# Mutational analysis of a minibinder against a KMT5A-like methyltransferase

Target, the N-lysine methyltransferase KMT5A-like protein of Leptopilina boulardi, or a domain of it: MSVSTIEDIDETVFEVHFSENKSRSLVTTKFFKKDTILIEYVGELITDGIEMKKREIIYGNENFGCFVLEITFKGKKAYIDATEETIYKARLMNHSNKPNVLPFMRIINGVPRVFFKAGMDINPNTELVWNYGEKKEIALNSTSGMTPTKRKRGIHTPIVLNFVRFHRIFPSST

Starting design, a 66-residue minibinder: VEIELSDEEIEIVRFLLRIGYKGFMKVAFELMDEAEAKGDKKETKRLEEIARKGFRLYQEIMRRLN

Folding the sequences together gives this model.
Amino acid sequence: MSVSTIEDIDETVFEVHFSENKSRSLVTTKFFKKDTILIEYVGELITDGIEMKKREIIYGNENFGCFVLEITFKGKKAYIDATEETIYKARLMNHSNKPNVLPFMRIINGVPRVFFKAGMDINPNTELVWNYGEKKEIALNSTSGMTPTKRKRGIHTPIVLNFVRFHRIFPSST
Amino acid sequence: VEIELSDEEIEIVRFLLRIGYKGFMKVAFELMDEAEAKGDKKETKRLEEIARKGFRLYQEIMRRLN
Repeated sequence: MSVSTIEDIDETVFEVHFSENKSRSLVTTKFFKKDTILIEYVGELITDGIEMKKREIIYGNENFGCFVLEITFKGKKAYIDATEETIYKARLMNHSNKPNVLPFMRIINGVPRVFFKAGMDINPNTELVWNYGEKKEIALNSTSGMTPTKRKRGIHTPIVLNFVRFHRIFPSST
Repeated sequence: VEIELSDEEIEIVRFLLRIGYKGFMKVAFELMDEAEAKGDKKETKRLEEIARKGFRLYQEIMRRLN
């Protein structure tokens, strides 16, 4: 089968680089053919707008940008909040009006998840960039350049994520 | 003091820190809700500052562990 799947995602092929004009960027070390699924936007799924407002108060809007994706789930607003500094790398991709990756959403086991696919063939040592305002249904709010950048992202409740992480780190031997 | 950690030990530290961070923020939000219900704006702002310091410290440590 020539179609990539979400189980094929391997973040070890992506490097975090510092650019002169930005704090961090994400660079691929491998070639990716157009339409290959590259990476998931891993974060916390927040369906409670009151909780999201409390988080926004703590996060602030100044130099940190917004790592929160706004999506529509079951006809209502929901958020994928990737503000937390985790080992997951998709949150580090910068904005470009000439993107080389494209977001898309899938519902998997009843949970909305956002992924990125190659929008073109991507050579090794190329920065991965996407357009933060590309699609209305994910409703990313972004500004370019040195102005504050707004990003909205999130997935999974903390308790469920902690159980999944524990088993990933310490898989059952029986 | 300095502590040298293996890759596995770093992953354990990430896990422990995340659990502690989530608990810390939960308590901070609960206390802020209580202060707001009493109309105590000074205590609410103090708790916001404490929560923000915890968030920033957690973020810095996790960034260094990455």

The site combines acidic target residues (E44, E84, E85) with a helix bearing basic K54 and R55 and hydrophobic I57, I58 and Y59. Target I87, F166 and F170 provide further nonpolar surface. The binder lies against this site with two helices. Below, residues belong to the binder unless marked as the target's.

All structures and binding changes are computed, not measured, and reflect how a structure prediction model rates each variant's interface.

## 1. R18I and Y58K

Combining R18I in helix 1 with Y58K in helix 2 greatly reduces predicted binding. R18 originally forms salt bridges with target E44 and E84 and a hydrogen bond with target N162, while Y58 hydrogen-bonds to target E84. The variant has no reliable placement. Losing these polar bonds is a plausible cause, but the trial cannot separate the mutations.

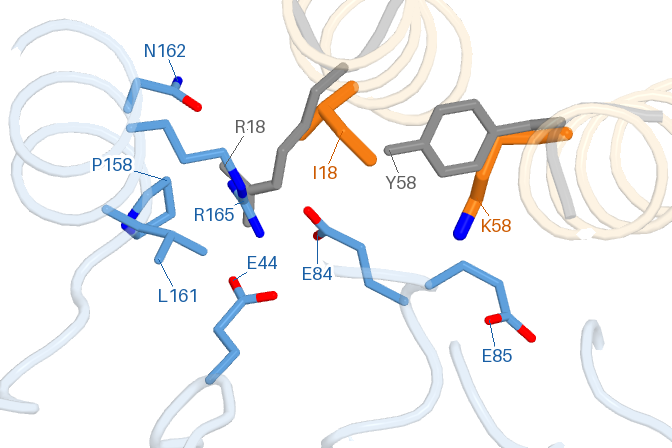
R18I and Y58K near target E44, E84, E85 and N162, with old side chains gray, new ones orange and target residues blue. These views use one predicted model apiece and draw its polar contacts as dashes; the text counts only contacts that most of the models share.

## 2. D33Q

D33Q, in helix 1, is strongly disfavored by the calculation. D33 forms a salt bridge with target K54, and the variant's binding mode is uncertain. Glutamine is polar but neutral, suggesting that the negative charge matters.

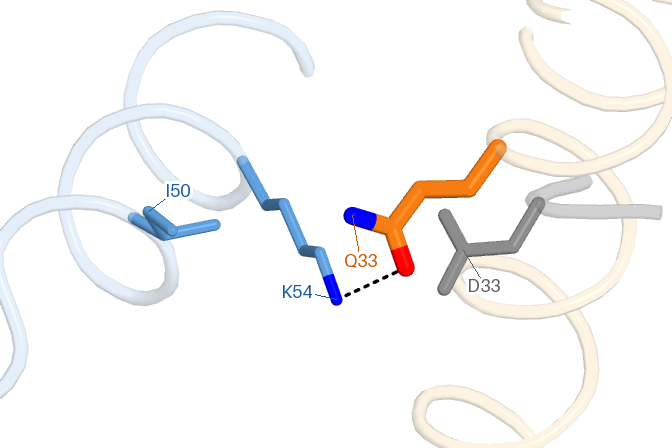
D33Q beside target I50 and K54.

## 3. R14I

R14I, in helix 1, leaves predicted binding essentially unchanged. R14 rests against target I87, whereas isoleucine contacts target R165, and E11 gains a salt bridge with target R168. These exchanges may offset one another. The working design keeps R14.

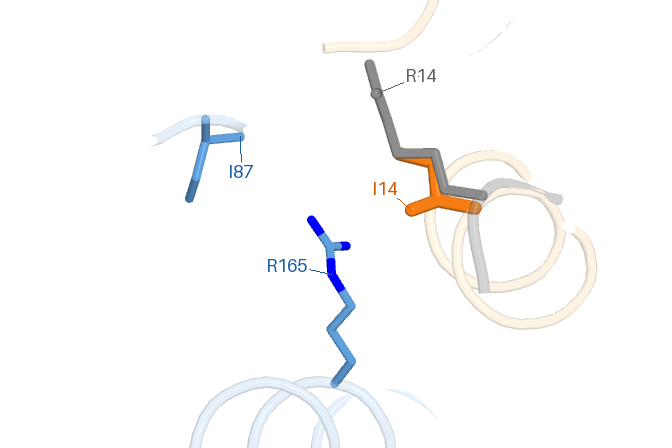
R14I with target I87 and R165.

## 4. R63F

The predicted effect of R63F, in helix 2, is strongly negative. R63 forms a salt bridge with target E85, although it lies near the like-charged target R24. The variant cannot be placed reliably. Losing a polar partner for target E85 probably outweighs any relief of repulsion.

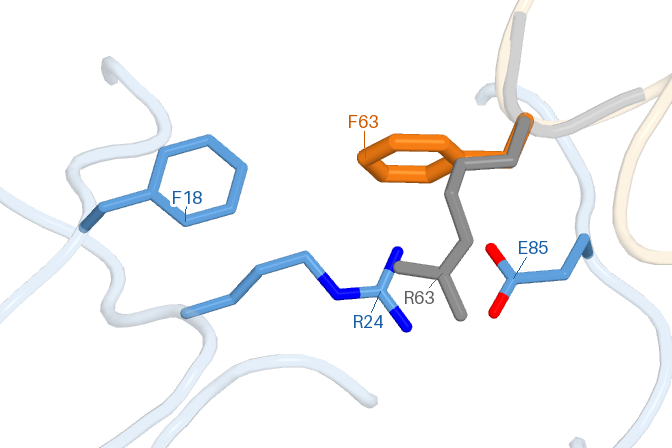
R63F overlaid on the earlier pose, near target R24 and E85.

## 5. F29W

With F29W in helix 1, predicted binding is sharply reduced. F29 lies against target K54 and I58, and no dependable complex emerges for the variant. Tryptophan remains aromatic, but its larger ring system may fit poorly against this target helix.

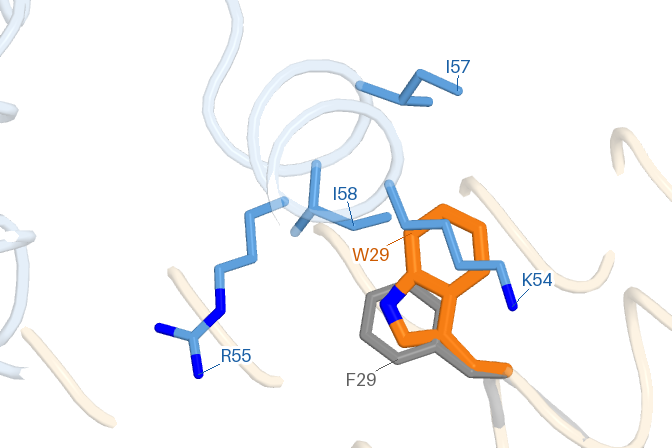
F29W overlaid on the earlier pose, near target K54, R55, I57 and I58.

## 6. Q59K

The calculation disfavors Q59K, in helix 2. Q59 hydrogen-bonds to the backbone of target T83 and E85, while the lysine variant's position is uncertain. An amide can both donate and accept hydrogen bonds, so lysine, which only donates, may match this loop less well.

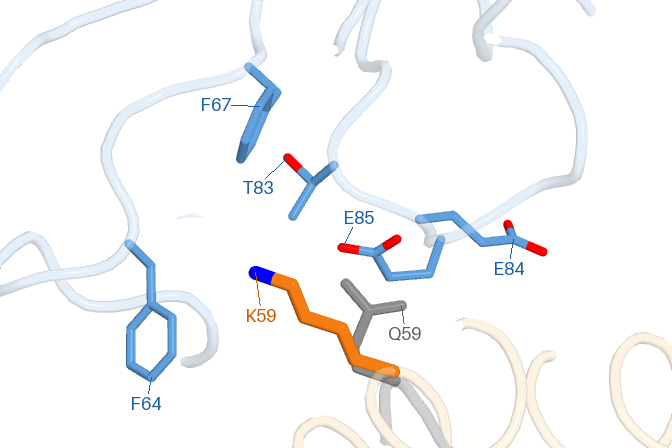
Q59K overlaid on the earlier pose, near target T83, E84 and E85.

## 7. E48Y

E48Y, in helix 2, has a large negative predicted effect. E48 contacts target I57, and the variant has no well-defined binding mode. A bulky ring may be hard to accommodate, but the original contact does not explain so large a loss.

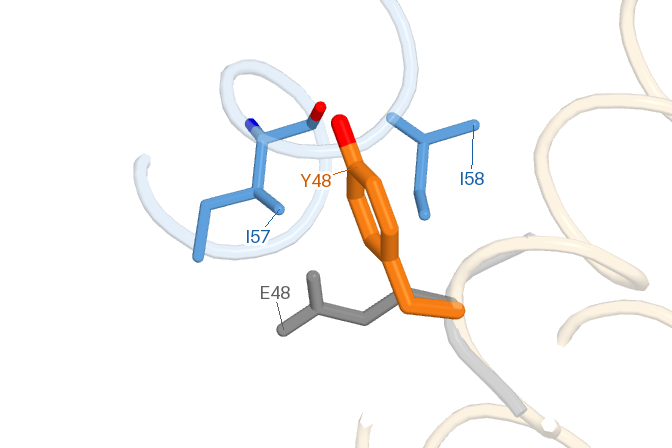
E48Y overlaid on the earlier pose, near target I57 and I58.

## 8. I12V

Predicted binding is about the same with I12V, in helix 1. I12 has no persistent target contact at this stage, whereas the smaller valine touches target F170. That contact brings no clear advantage, and I12 stays.

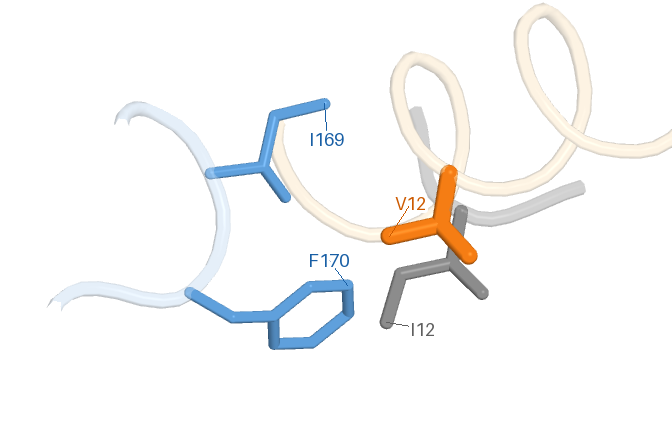
I12V beside target I169 and F170.

## 9. R18V

R18V reduces predicted binding. Short, nonpolar valine cannot reproduce arginine's salt bridges with target E44 and E84, and the variant is not reliably positioned. With Y58 intact, this trial suggests that R18 matters independently.

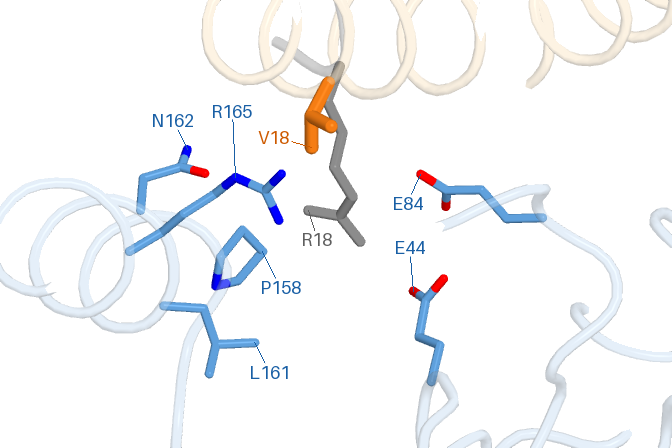
R18V near target E44, E84, N162 and R165.

## 10. F29E and R63E

Together, F29E and R63E are strongly disfavored by the calculation. The first removes the ring lying against target K54 and I58, and the second replaces the salt bridge to target E85 with a like charge. The resulting arrangement is uncertain, and either mutation or both could be responsible.

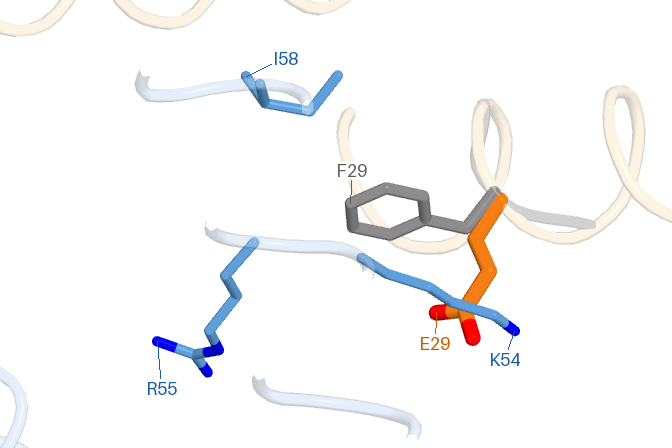
F29E overlaid on the earlier pose, near target K54, R55 and I58.

## 11. E48M

The predicted effect of E48M is roughly neutral. Methionine preserves the contact with target I57, while R52 exchanges a backbone hydrogen bond to target I58 for packing. Given the tyrosine result, a flexible shape seems more important here than charge. The working design is still the starting sequence.

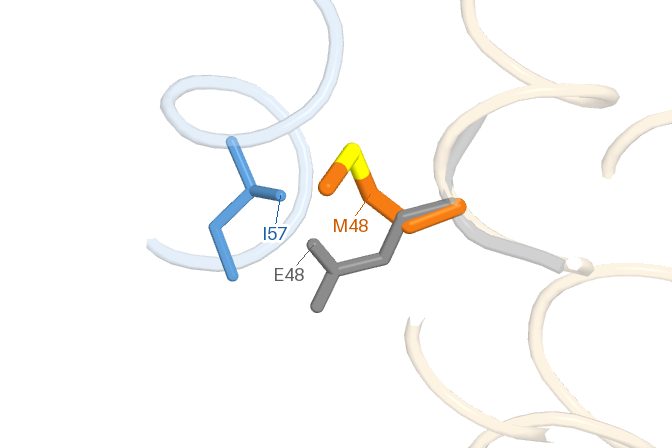
E48M beside target I57, with the old binder overlaid on the new pose.

## 12. M62F

M62F, in helix 2, improves predicted binding. Methionine contacts target E85, whereas phenylalanine also covers target T86 and I87, suggesting that a broad ring suits this loop.

Elsewhere, Y21 gains packing and a hydrogen bond with target E84, and E36 gains a salt bridge with target K54. Some contacts recede, including that of M25 with target I58. M62F enters the working design.

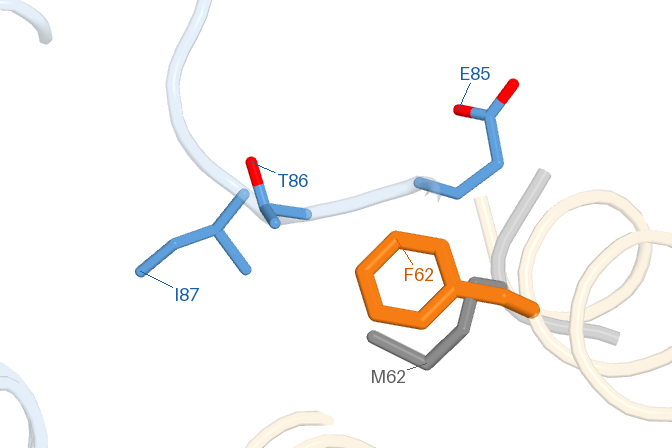
M62F beside target E85, T86 and I87.

## 13. Q59R

Predicted binding is greatly reduced by Q59R. It removes the amide that bonds to the backbone of target T83 and E85, leaving no trustworthy placement. Both lysine and arginine fare poorly despite the nearby acids, so hydrogen-bond geometry probably matters more here than charge attraction.

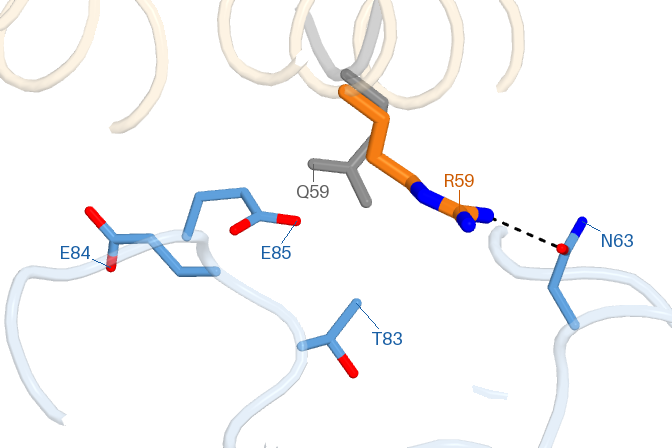
Q59R near target N63, T83, E84 and E85.

## 14. I19L

I19L, in helix 1, is neither favored nor disfavored by the calculation. I19 only grazes target N162, and leucine makes no lasting target contact. The salt bridge from E36 to target K54 disappears without evident cost. The mutation is not retained.

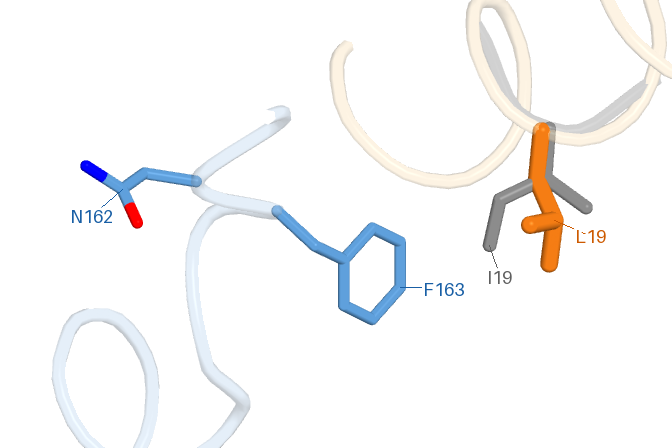
I19L near target N162 and F163.

## 15. K22R and F55M

Pairing K22R in helix 1 with F55M in helix 2 has a strongly negative predicted effect. K22 forms salt bridges with target E44 and E84, while F55 nestles among target I58, Y59, T83 and E84. The variant's contacts are unresolved. Because K22R preserves charge, the lost ring is a plausible cause, but neither mutation is tested alone.

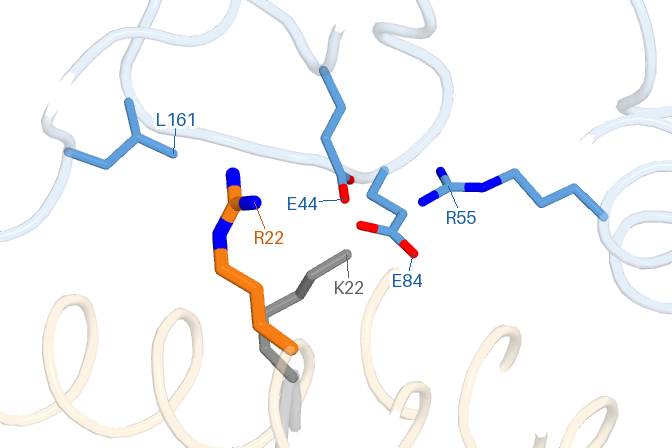
K22R overlaid on the earlier pose, near target E44, R55 and E84.

## 16. M25R

The calculation favors M25R, in helix 1. M25 now only brushes target I58, whereas arginine forms salt bridges with target E44 and E84, despite the nearby positive charge of target R55.

K22 loses its bridges to those acids. R18 gains a bridge to target E44 relative to the working design and contacts target T86, while F29 adds packing against target R55. Position 25 may offer a better approach to the acids than position 22. M25R is carried forward.

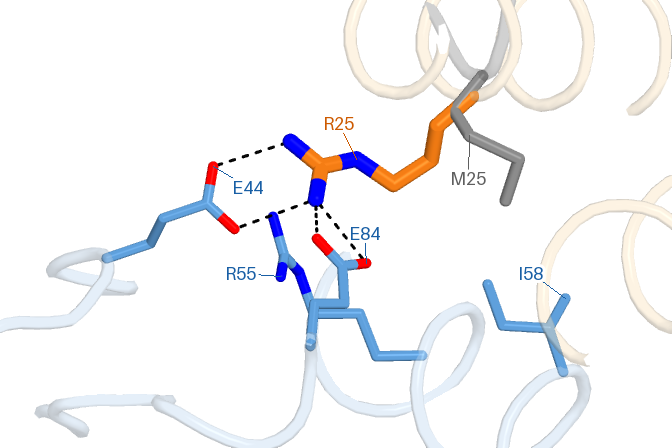
M25R with target E44, R55, I58 and E84.

## 17. I12L and R63H

I12L with R63H leaves predicted binding about unchanged. I12 by now contacts target F170, which leucine does not steadily do. Histidine keeps the packing against target E85 and replaces the salt bridge with a hydrogen bond. Unlike phenylalanine, it remains a polar partner, which may suffice, although the mutations could mask each other. Neither is kept.

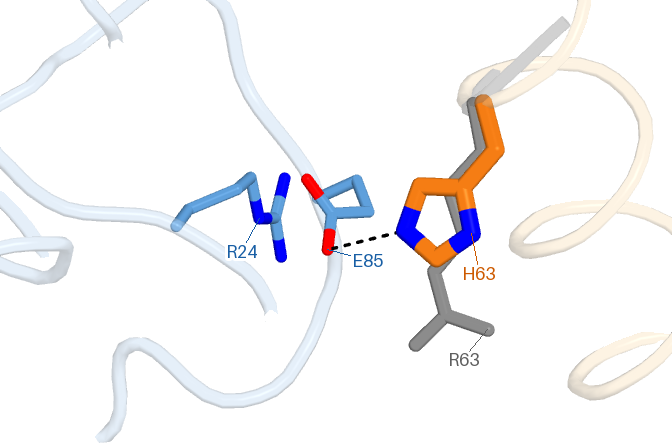
R63H near target R24 and E85, with the old binder overlaid on the new pose.

## 18. Y21F and N66L

The predicted effect of Y21F in helix 1 with N66L at the C-terminus is positive. F21 loses tyrosine's hydrogen bond to target E84 but still lies against it. N66 has no stable target contact at this stage, whereas leucine makes a hydrophobic contact with target I87.

A51 also gains contact with target I58, while F15 loses packing against target R165 and R25 against target E84. Added nonpolar contact may explain the gain, but neither mutation can be credited alone. Both join the working design.

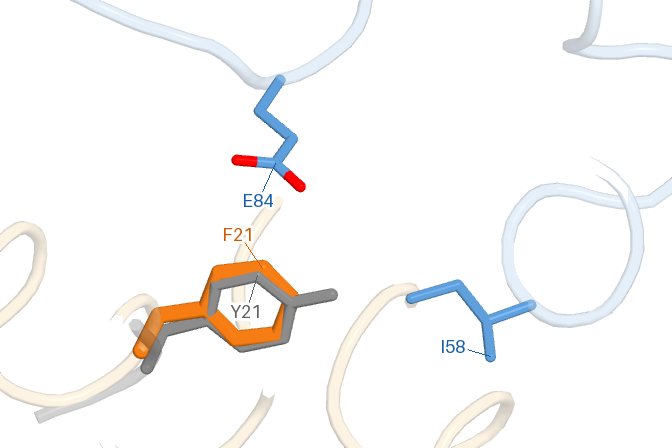
Y21F near target I58 and E84.

## Final design

The best design carries Y21F, M25R, M62F and N66L, and its predicted binding is greatly improved over the start, with a confidently modelled interface.

Final sequence: VEIELSDEEIEIVRFLLRIGFKGFRKVAFELMDEAEAKGDKKETKRLEEIARKGFRLYQEIFRRLL

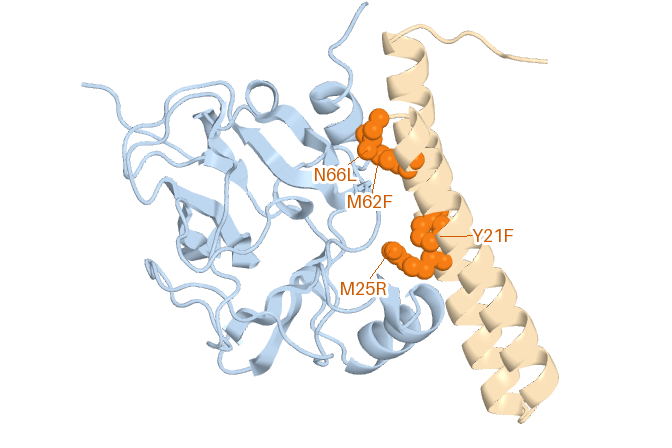
The final complex, with the target pale blue, the binder pale orange and side chains that differ from the start as orange spheres.

## What the predictions favor at this site

The predictions favor long, positive side chains at positions 18 and 25, facing target E44 and E84, and an acid at 33, facing target K54. The target loop from T83 to I87 appears to want glutamine at 59 for backbone hydrogen bonds, phenylalanine at 62 for broad packing, and a hydrogen-bond donor at 63. F21 and L66, favored as a pair, also lie against this loop.

F29 covers the target helix around I58. F55 and Y58 supply further aromatic packing and seem worth preserving, although each is changed only alongside another mutation. Positions 12, 14 and 19 tolerate the aliphatic replacements tried.

The calculation argues against short nonpolar residues at 18, tryptophan at 29, glutamine at 33, tyrosine at 48, phenylalanine at 63, and lysine or arginine at 59. Added positive charge appears useful where it reaches the target's acids, but not where it displaces an amide bonded to the target backbone.